# Designing a minibinder against the DNA-binding protein HU

This site on HU, a bacterial protein that helps package DNA, mixes two kinds of chemistry. Its helices and strands present leucine, isoleucine and phenylalanine side chains that favor burial, close beside charged groups that need water or a polar partner. A binder has to cover the first kind without stranding the second. Ours has 65 residues, arranged as a short strand and three helices. All structures and binding effects here are a prediction model's presumably sensible estimates, not measurements.

Target sequence: MNKMDVINKLGEDLKLNQKIAKIAVDTIIDTIKKAIIGGERVEIRGFGSFSLRHYKSYTGRNPKSGEVVNVEPKRLPYFKVGKELKDMIWKG

Starting binder: QTLPFGSEMLVRSAARLSSKIEAKKKKGEFDDLDDMKQAVAVFKDAAKNPEKSEKTAKLIAKLLQ

The two are predicted to dock like this:
């Protein structure tokens, strides 16, 4: 289901024209993104959760040159798959 | 902190869109303001209705797959 399909379906369910439905969908996506960036975990029942993972700074070696490098701390988006979605992916 | 999707997400979306409306007003940008205000009203109404909030959550989850 692509974004336009979601917009159209939301408009049908809530009796919205397409323009208002698009604003609603865009706002919800932005709200989720901002919550995740702010360090919150966003849980969607029956689907999974989104969060940031915190990775420490460490010192390692460049595998091509052997040169020692320092890897800066990172905050990366992380999606934990819920059991229902995991079952769908795993079954094929 | 965990943000459960559904009514609380819709409440936050209403607040977020309201802030954008006020920012556009300060900049003198008036395009789409009525549509944005209607979307705020939709968020507030849907947040109070468990059936609407659940349907919305399931639709958005499908987009994020």
């Amino acid at each position: 289901m692509n974004k336009m399909d979601v917009i159209n379906k939301l408009g049908e369910d809530l009796k919205l024209n397409q323009k208002i439905a698009k604003i609603a969908v865009d706002t919800i996506i932005d709200t989720i993104k901002k919550a995740i960036i702010g360090g919150e975990r966003v849980e969607i029942r029956g689907f999974g959760s989104f969060s940031l993972r915190h990775y420490k700074s460490y010192t390692g070696r460049n595998p091509k040159s052997g040169e020692v490098v320092n890897v800066e701390p990172k905050r990366l988006p992380y999606f934990k798959v819920g059991k229902e979605l995991k079952d769908m992916i795993w079954k094929g | 902190q965990t943000l459960p999707f559904g009514s609380e997400m819709l409440v936050r979306s209403a607040a977020r869109l309201s802030s954008k409306i006020e920012a556009k007003k300060k900049k003198g940008e008036f395009d789409d303001l009525d549509d944005m205000k209607q979307a705020v009203a939709v968020f507030k109404d849907a947040a109070k209705n468990p059936e609407k909030s659940e349907k919305t959550a399931k639709l958005i989850a499908k987009l994020l797959q």

Each trial makes a pair of edits to the parent sequence, meaning the best binder so far, and is judged against it.

## 1. L3->T and L17->Q

Binder L3, in the strand, rests on target V42 and makes backbone hydrogen bonds to target R41 and E43. Binder L17, in helix 1, touches target I23. When these edits are introduced, predicted binding is essentially unchanged.

T3 keeps the backbone bonds and adds a hydrogen bond to target E40, while Q17 makes one to target T27. These may offset lost packing and the loss of binder K20's salt bridge to target D30. The parent sequence stays.

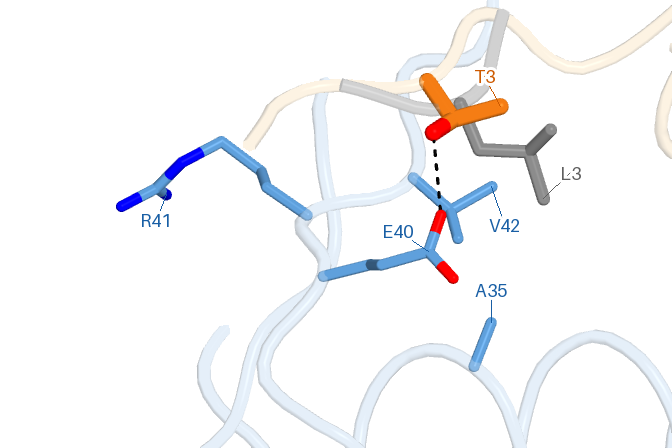
L3->T beside target A35, E40, R41 and V42, with the old side chain gray, the new one orange and target residues blue. Throughout, dashed lines are the polar contacts of just the one model drawn; the text follows the consensus of the predictions, so the two can differ.

## 2. L17->P and K62->E

Binder L17 meets target I23, and binder K62, in helix 3, lies against target M1. Our model estimates that these edits greatly diminish binding.

The variant cannot be placed reliably on the target. Proline lacks a backbone amide hydrogen and probably disrupts helix 1, although the charge reversal may contribute.

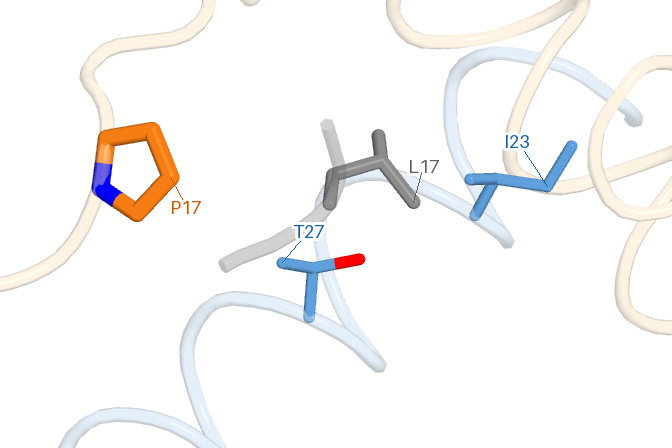
L17->P laid onto the parent's pose, near target I23 and T27.

## 3. P4->M and F43->M

Binder P4, in the strand, grazes target E43. Binder F43, in helix 2, covers target A24, T27 and I28. If both become methionine, the binder is expected to bind about equally well.

Binder M4 now leans on target E43, and binder M43 reaches the same residues as the ring did, suggesting that a flexible nonpolar chain can serve here. Neither edit is kept.

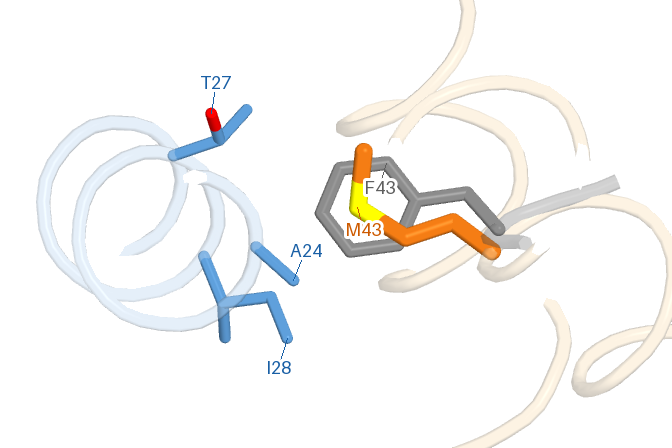
F43->M with target A24, T27 and I28.

## 4. R16->Y and F43->Y

Binder R16, in helix 1, lies along target D30, T31 and K34, forming a salt bridge with D30 but approaching the like charge of K34. Binder F43 covers target A24, T27 and I28. After these edits, predicted binding deteriorates.

Y16 still touches target D30 and K34, but binder positions 16 and 20 both lose their salt bridges. Y43 hydrogen-bonds to the backbone of target A24 and gives up target T27 and I28. The new bond may not repay these losses.

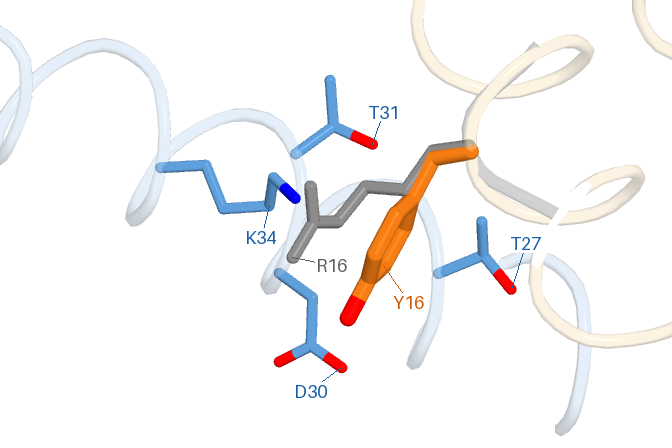
R16->Y with target T27, D30, T31 and K34.

## 5. R16->L and E54->R

Binder R16 again starts beside target D30, T31 and K34, while binder E54, in helix 3, has no lasting target contact. The variant's modelled grip is tighter than before, and it becomes the parent sequence.

L16 preserves arginine's packing without placing a positive charge near target K34, which plausibly outweighs the lost salt bridge. Binder F5 also gains contact with target F50. R54 finds no steady partner, but an indirect contribution cannot be excluded.

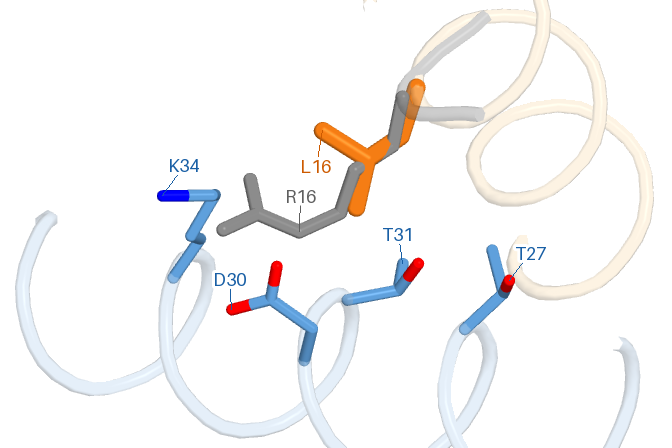
R16->L with target T27, D30, T31 and K34.

## 6. Q1->H and K55->M

The binder's terminal Q1 pairs its backbone with that of target R41, and binder K55, in helix 3, brushes target D13. When these edits enter the parent sequence, predicted binding is weakened.

H1 retains the backbone bond, and M55 settles against target D13. Removing a positive charge near that aspartate may be costly, as may lost contacts elsewhere, including binder T56 with target L10.

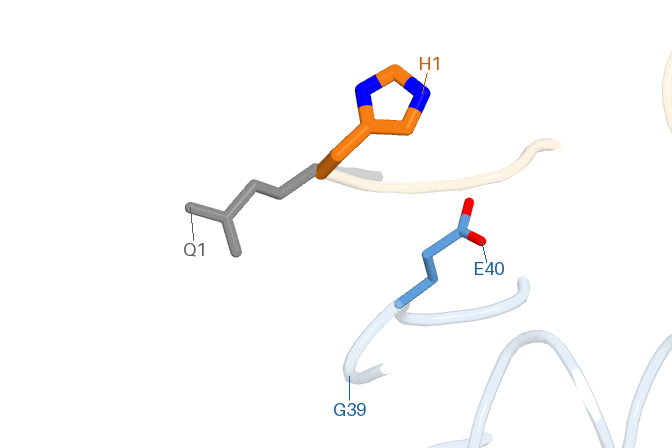
Q1->H with target G39 and E40.

## 7. F5->L and D35->S

Binder F5, in the loop after the strand, touches target I28, I32, I44 and F50 and makes a backbone hydrogen bond to target E43. Binder D35, in helix 2, meets target K19 and I20, forming a salt bridge with the lysine. Our model estimates that the edits boost binding, so both are carried forward.

L5 keeps only target I32, and S35 only target K19. Nearby packing shifts, with binder L64 reaching target I44. Smaller side chains may let the binder seat differently, but the contacts do not readily explain the gain.

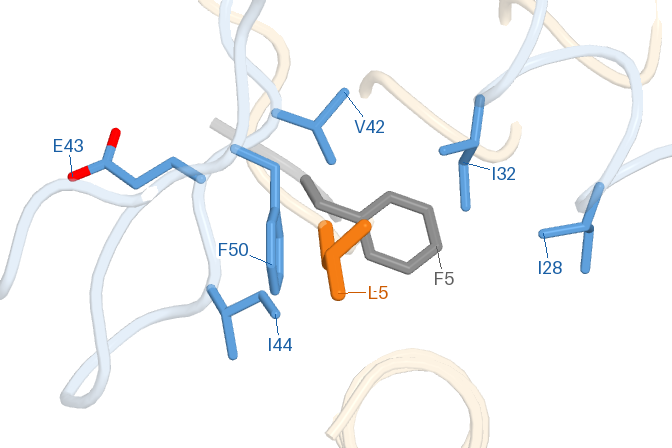
F5->L with target I28, I32, V42, E43, I44 and F50.

## 8. P4->N and L10->M

Binder P4 now has no consistent target contact, and binder L10, in helix 1, only skims target I28. If these edits are made, the binder is predicted to bind worse.

N4 scarcely reaches target E43, and M10 holds no contact. With so little direct change, the cause is unclear, though losing proline's rigidity or altering the binder's own packing could matter.

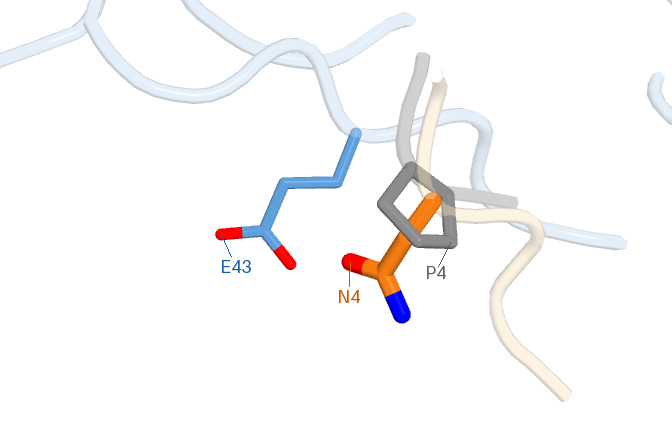
P4->N beside target E43.

## 9. L5->N and L59->S

Binder L5 touches target I32, while binder L59, in helix 3, nestles against target M1, K9 and L10. Computed binding after these edits deteriorates sharply.

N5 loses steady contact, and S59 only brushes target V6, K9 and D13. Both edits replace leucine with a small polar group, so lost hydrophobic burial is the likely cause, though their shares cannot be separated.

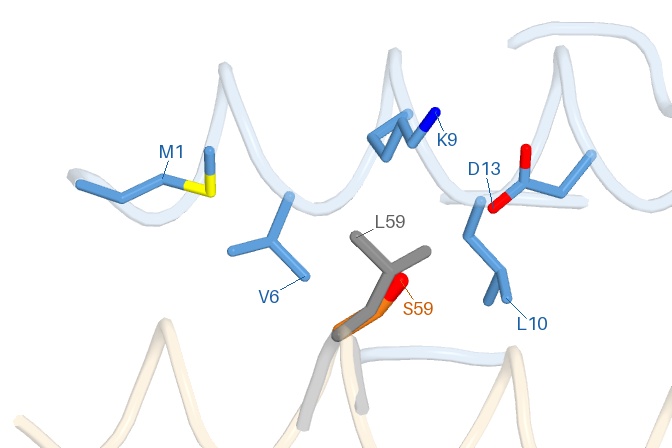
L59->S with target M1, V6, K9, L10 and D13.

## 10. S35->L and Q65->Y

Binder S35 sits against target K19, and the binder's last residue, Q65, against target F47. This variant's predicted grip is far looser than before.

L35 adds contact with target I20 and Y65 stays on target F47, but binder D32 loses its salt bridge to target K19. Leucine's bulk may disturb that pairing, although the tyrosine could also be responsible. Extra nonpolar surface does not automatically help.

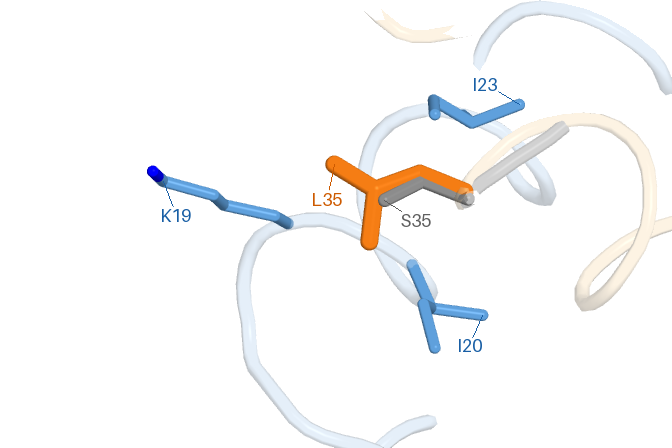
S35->L with target K19, I20 and I23.

## 11. R12->H and I60->L

Binder R12, in helix 1, forms a salt bridge with target E40, and binder I60, in helix 3, contacts target I28. When these edits are introduced, modelled binding is weakened.

H12 touches target I44 instead, while L60 shifts to target L10 and F47. The rearranged packing apparently fails to make up for the salt bridge and the original fit of the branched isoleucine.

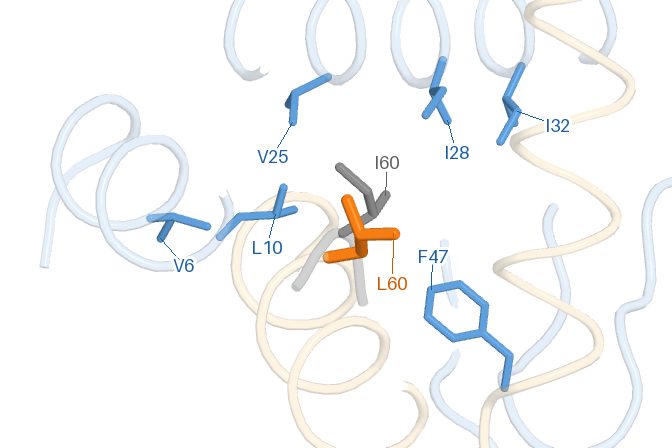
I60->L with target V6, L10, V25, I28, I32 and F47.

## 12. D32->W and L59->M

Binder D32, in the loop before helix 2, pairs its charge with target K19. Binder L59 lies against target M1, K9 and L10. Our model estimates a large loss of binding from these edits.

No dependable bound arrangement emerges, so new contacts cannot be read. Tryptophan cannot supply the salt bridge, and methionine, though nonpolar, may fit less well than leucine.

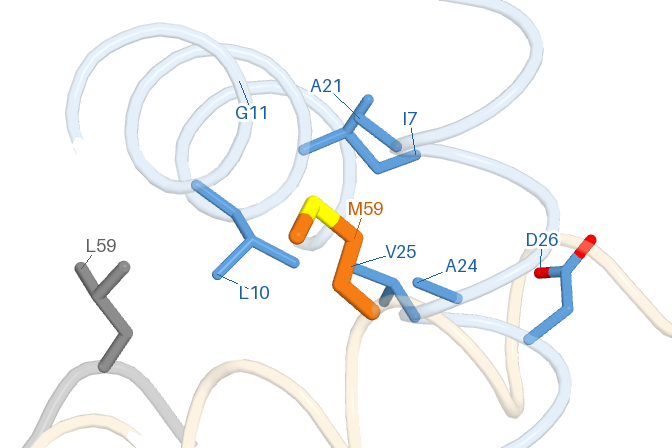
L59->M laid onto the parent's pose, with target I7, L10, A21, A24 and V25 among the residues drawn.

## 13. L17->A and Q38->M

Binder L17 touches target I23, and binder Q38, in helix 2, touches target I20. If these edits are made, the binder is expected to bind far worse.

Its position on the target becomes uncertain. Glutamine is accommodated at binder position 17 in trial 1, so alanine may simply be too short. The effect of M38 is not isolated.

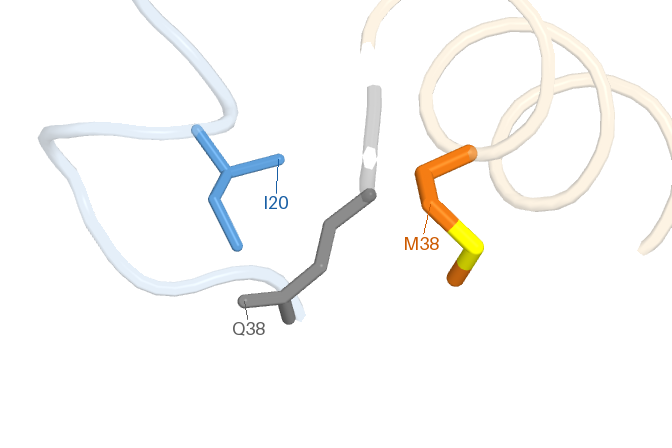
Q38->M superimposed on the parent's pose, beside target I20.

## 14. K20->R and L63->E

Binder K20, in helix 1, forms a salt bridge with target D30. Binder L63, in helix 3, fits among target K3, V6 and I29. Predicted binding after these edits falls steeply.

R20 preserves the salt bridge. E63 gains a hydrogen bond to the backbone of target K3 but loses target I29. Suspicion therefore falls mainly on the glutamate, since moving a carboxylate from water into nonpolar surroundings is costly.

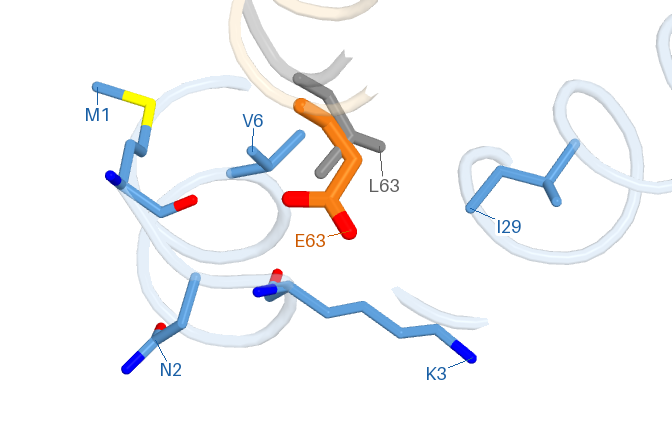
L63->E with target M1, N2, K3, V6 and I29.

## 15. D32->Y and L59->V

Binder D32 supplies a countercharge to target K19, and binder L59 covers target M1, K9 and L10. The variant's computed grip is much looser than the parent's.

The model finds no convincing placement. Tyrosine removes the charge, while valine is shorter than leucine and less suited to a helix. Either could account for the result.

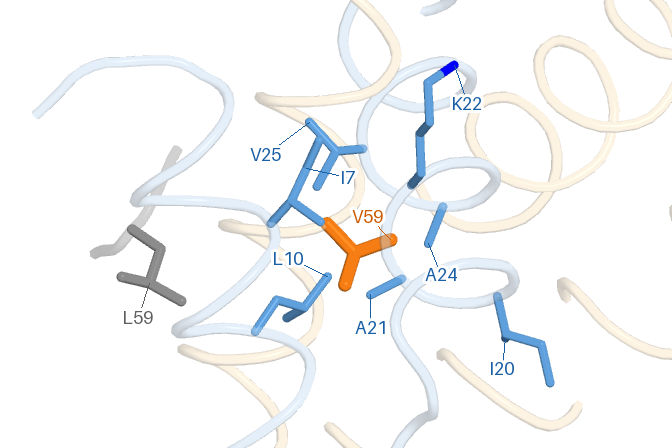
L59->V laid onto the parent's pose, with target residues including I7, L10, A21, A24 and V25.

## 16. M9->V and L17->Y

Along helix 1, binder M9 contacts target I28 and binder L17 contacts target I23. When both edits are introduced, predicted binding is greatly weakened.

V9 only grazes target I28, T31 and I32. Y17 spans target I23 and T27, while binder M36 loses its hold on I23. Valine may lack reach, and the tyrosine ring may crowd out a useful neighbor.

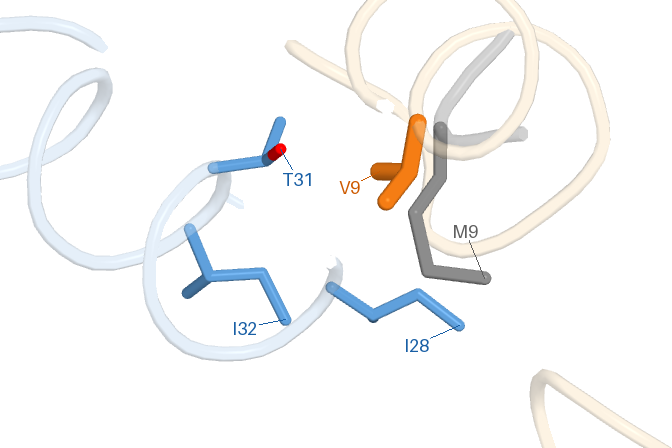
M9->V with target I28, T31 and I32.

## 17. R12->M and M36->G

Binder R12 pairs with target E40, and binder M36, in helix 2, rests on target I23. Our model estimates that these edits severely diminish binding.

The complex is too uncertain to inspect. Methionine cannot replace arginine's charge, and glycine both removes a side chain and tends to destabilize helices, so both edits plausibly contribute.

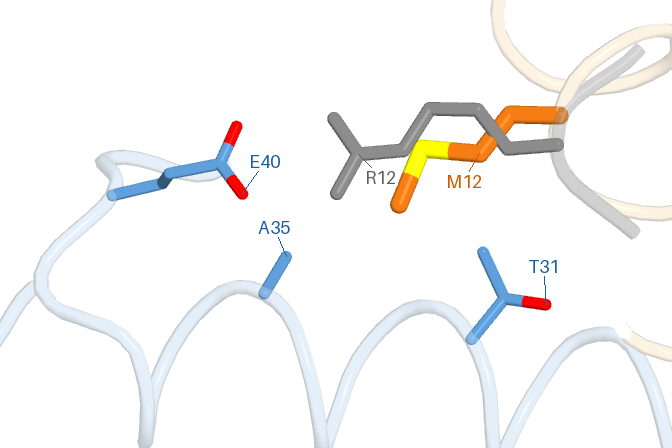
R12->M superimposed on the parent's pose, near target T31, A35 and E40.

## 18. R12->M and S13->Y

Binder R12 bridges to target E40, and its helix neighbor S13 hydrogen-bonds to target T31. If these edits are made, the binder is predicted to bind much worse.

No trustworthy binding geometry results. Beyond the missing charge at binder position 12, tyrosine may be too large for the space serine occupies against the target helix.

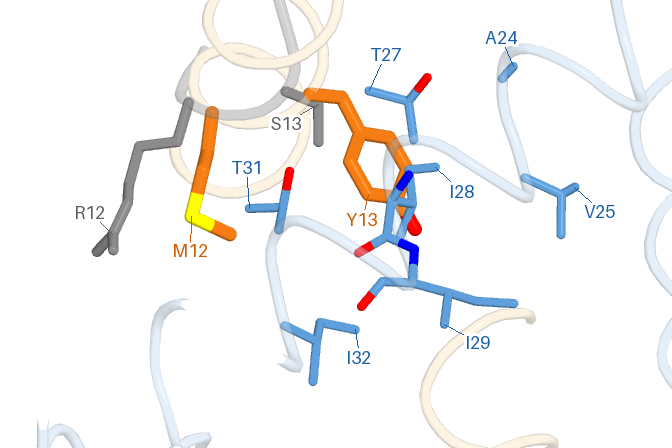
R12->M and S13->Y laid onto the parent's pose, with target residues including T27, I28, T31 and I32.

## What this target wants from a binder

The best design comes from trial 7 and carries F5->L, R16->L, D35->S and E54->R. It is predicted to bind far better than the start, with a confidently modelled interface.

Final binder: QTLPLGSEMLVRSAALLSSKIEAKKKKGEFDDLDSMKQAVAVFKDAAKNPEKSRKTAKLIAKLLQ

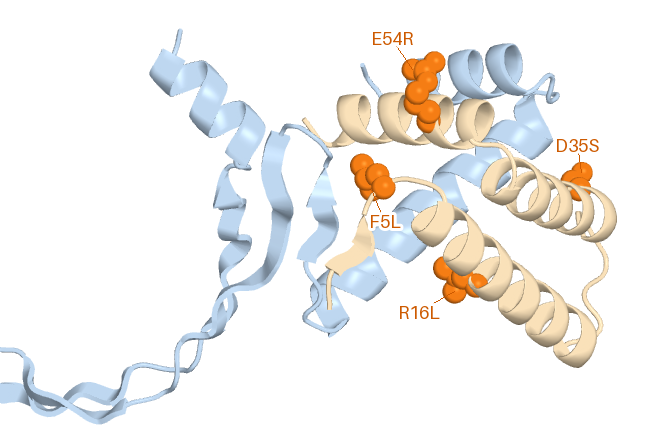
The final complex, with the target pale blue, the binder pale orange and side chains that differ from the start as orange spheres.

The predictions favor a broad nonpolar face. Binder L5, M9, F43 and I60 cover the region around target I28 and I32, binder L17 and M36 share target I23, and binder L59 and L63 engage the target's N-terminal region. Leucine is preferred at binder positions 59 and 63, whereas position 43 appears to accept methionine and position 17 a medium-sized glutamine.

Around this face, the predictions favor backbone pairing with target R41, a small hydrogen-bonding residue at binder position 13, and salt bridges from binder R12, K20 and D32 to target E40, D30 and K19, respectively. They also favor leucine at binder position 16, beside target K34, and serine at binder position 35.

They disfavor polar replacements at binder positions 5, 59 and 63, proline or glycine at the helix contacts tested, and bulky aromatics at binder positions 13, 17 and 32. Because the edits come in pairs, each preference at a single position remains an inference.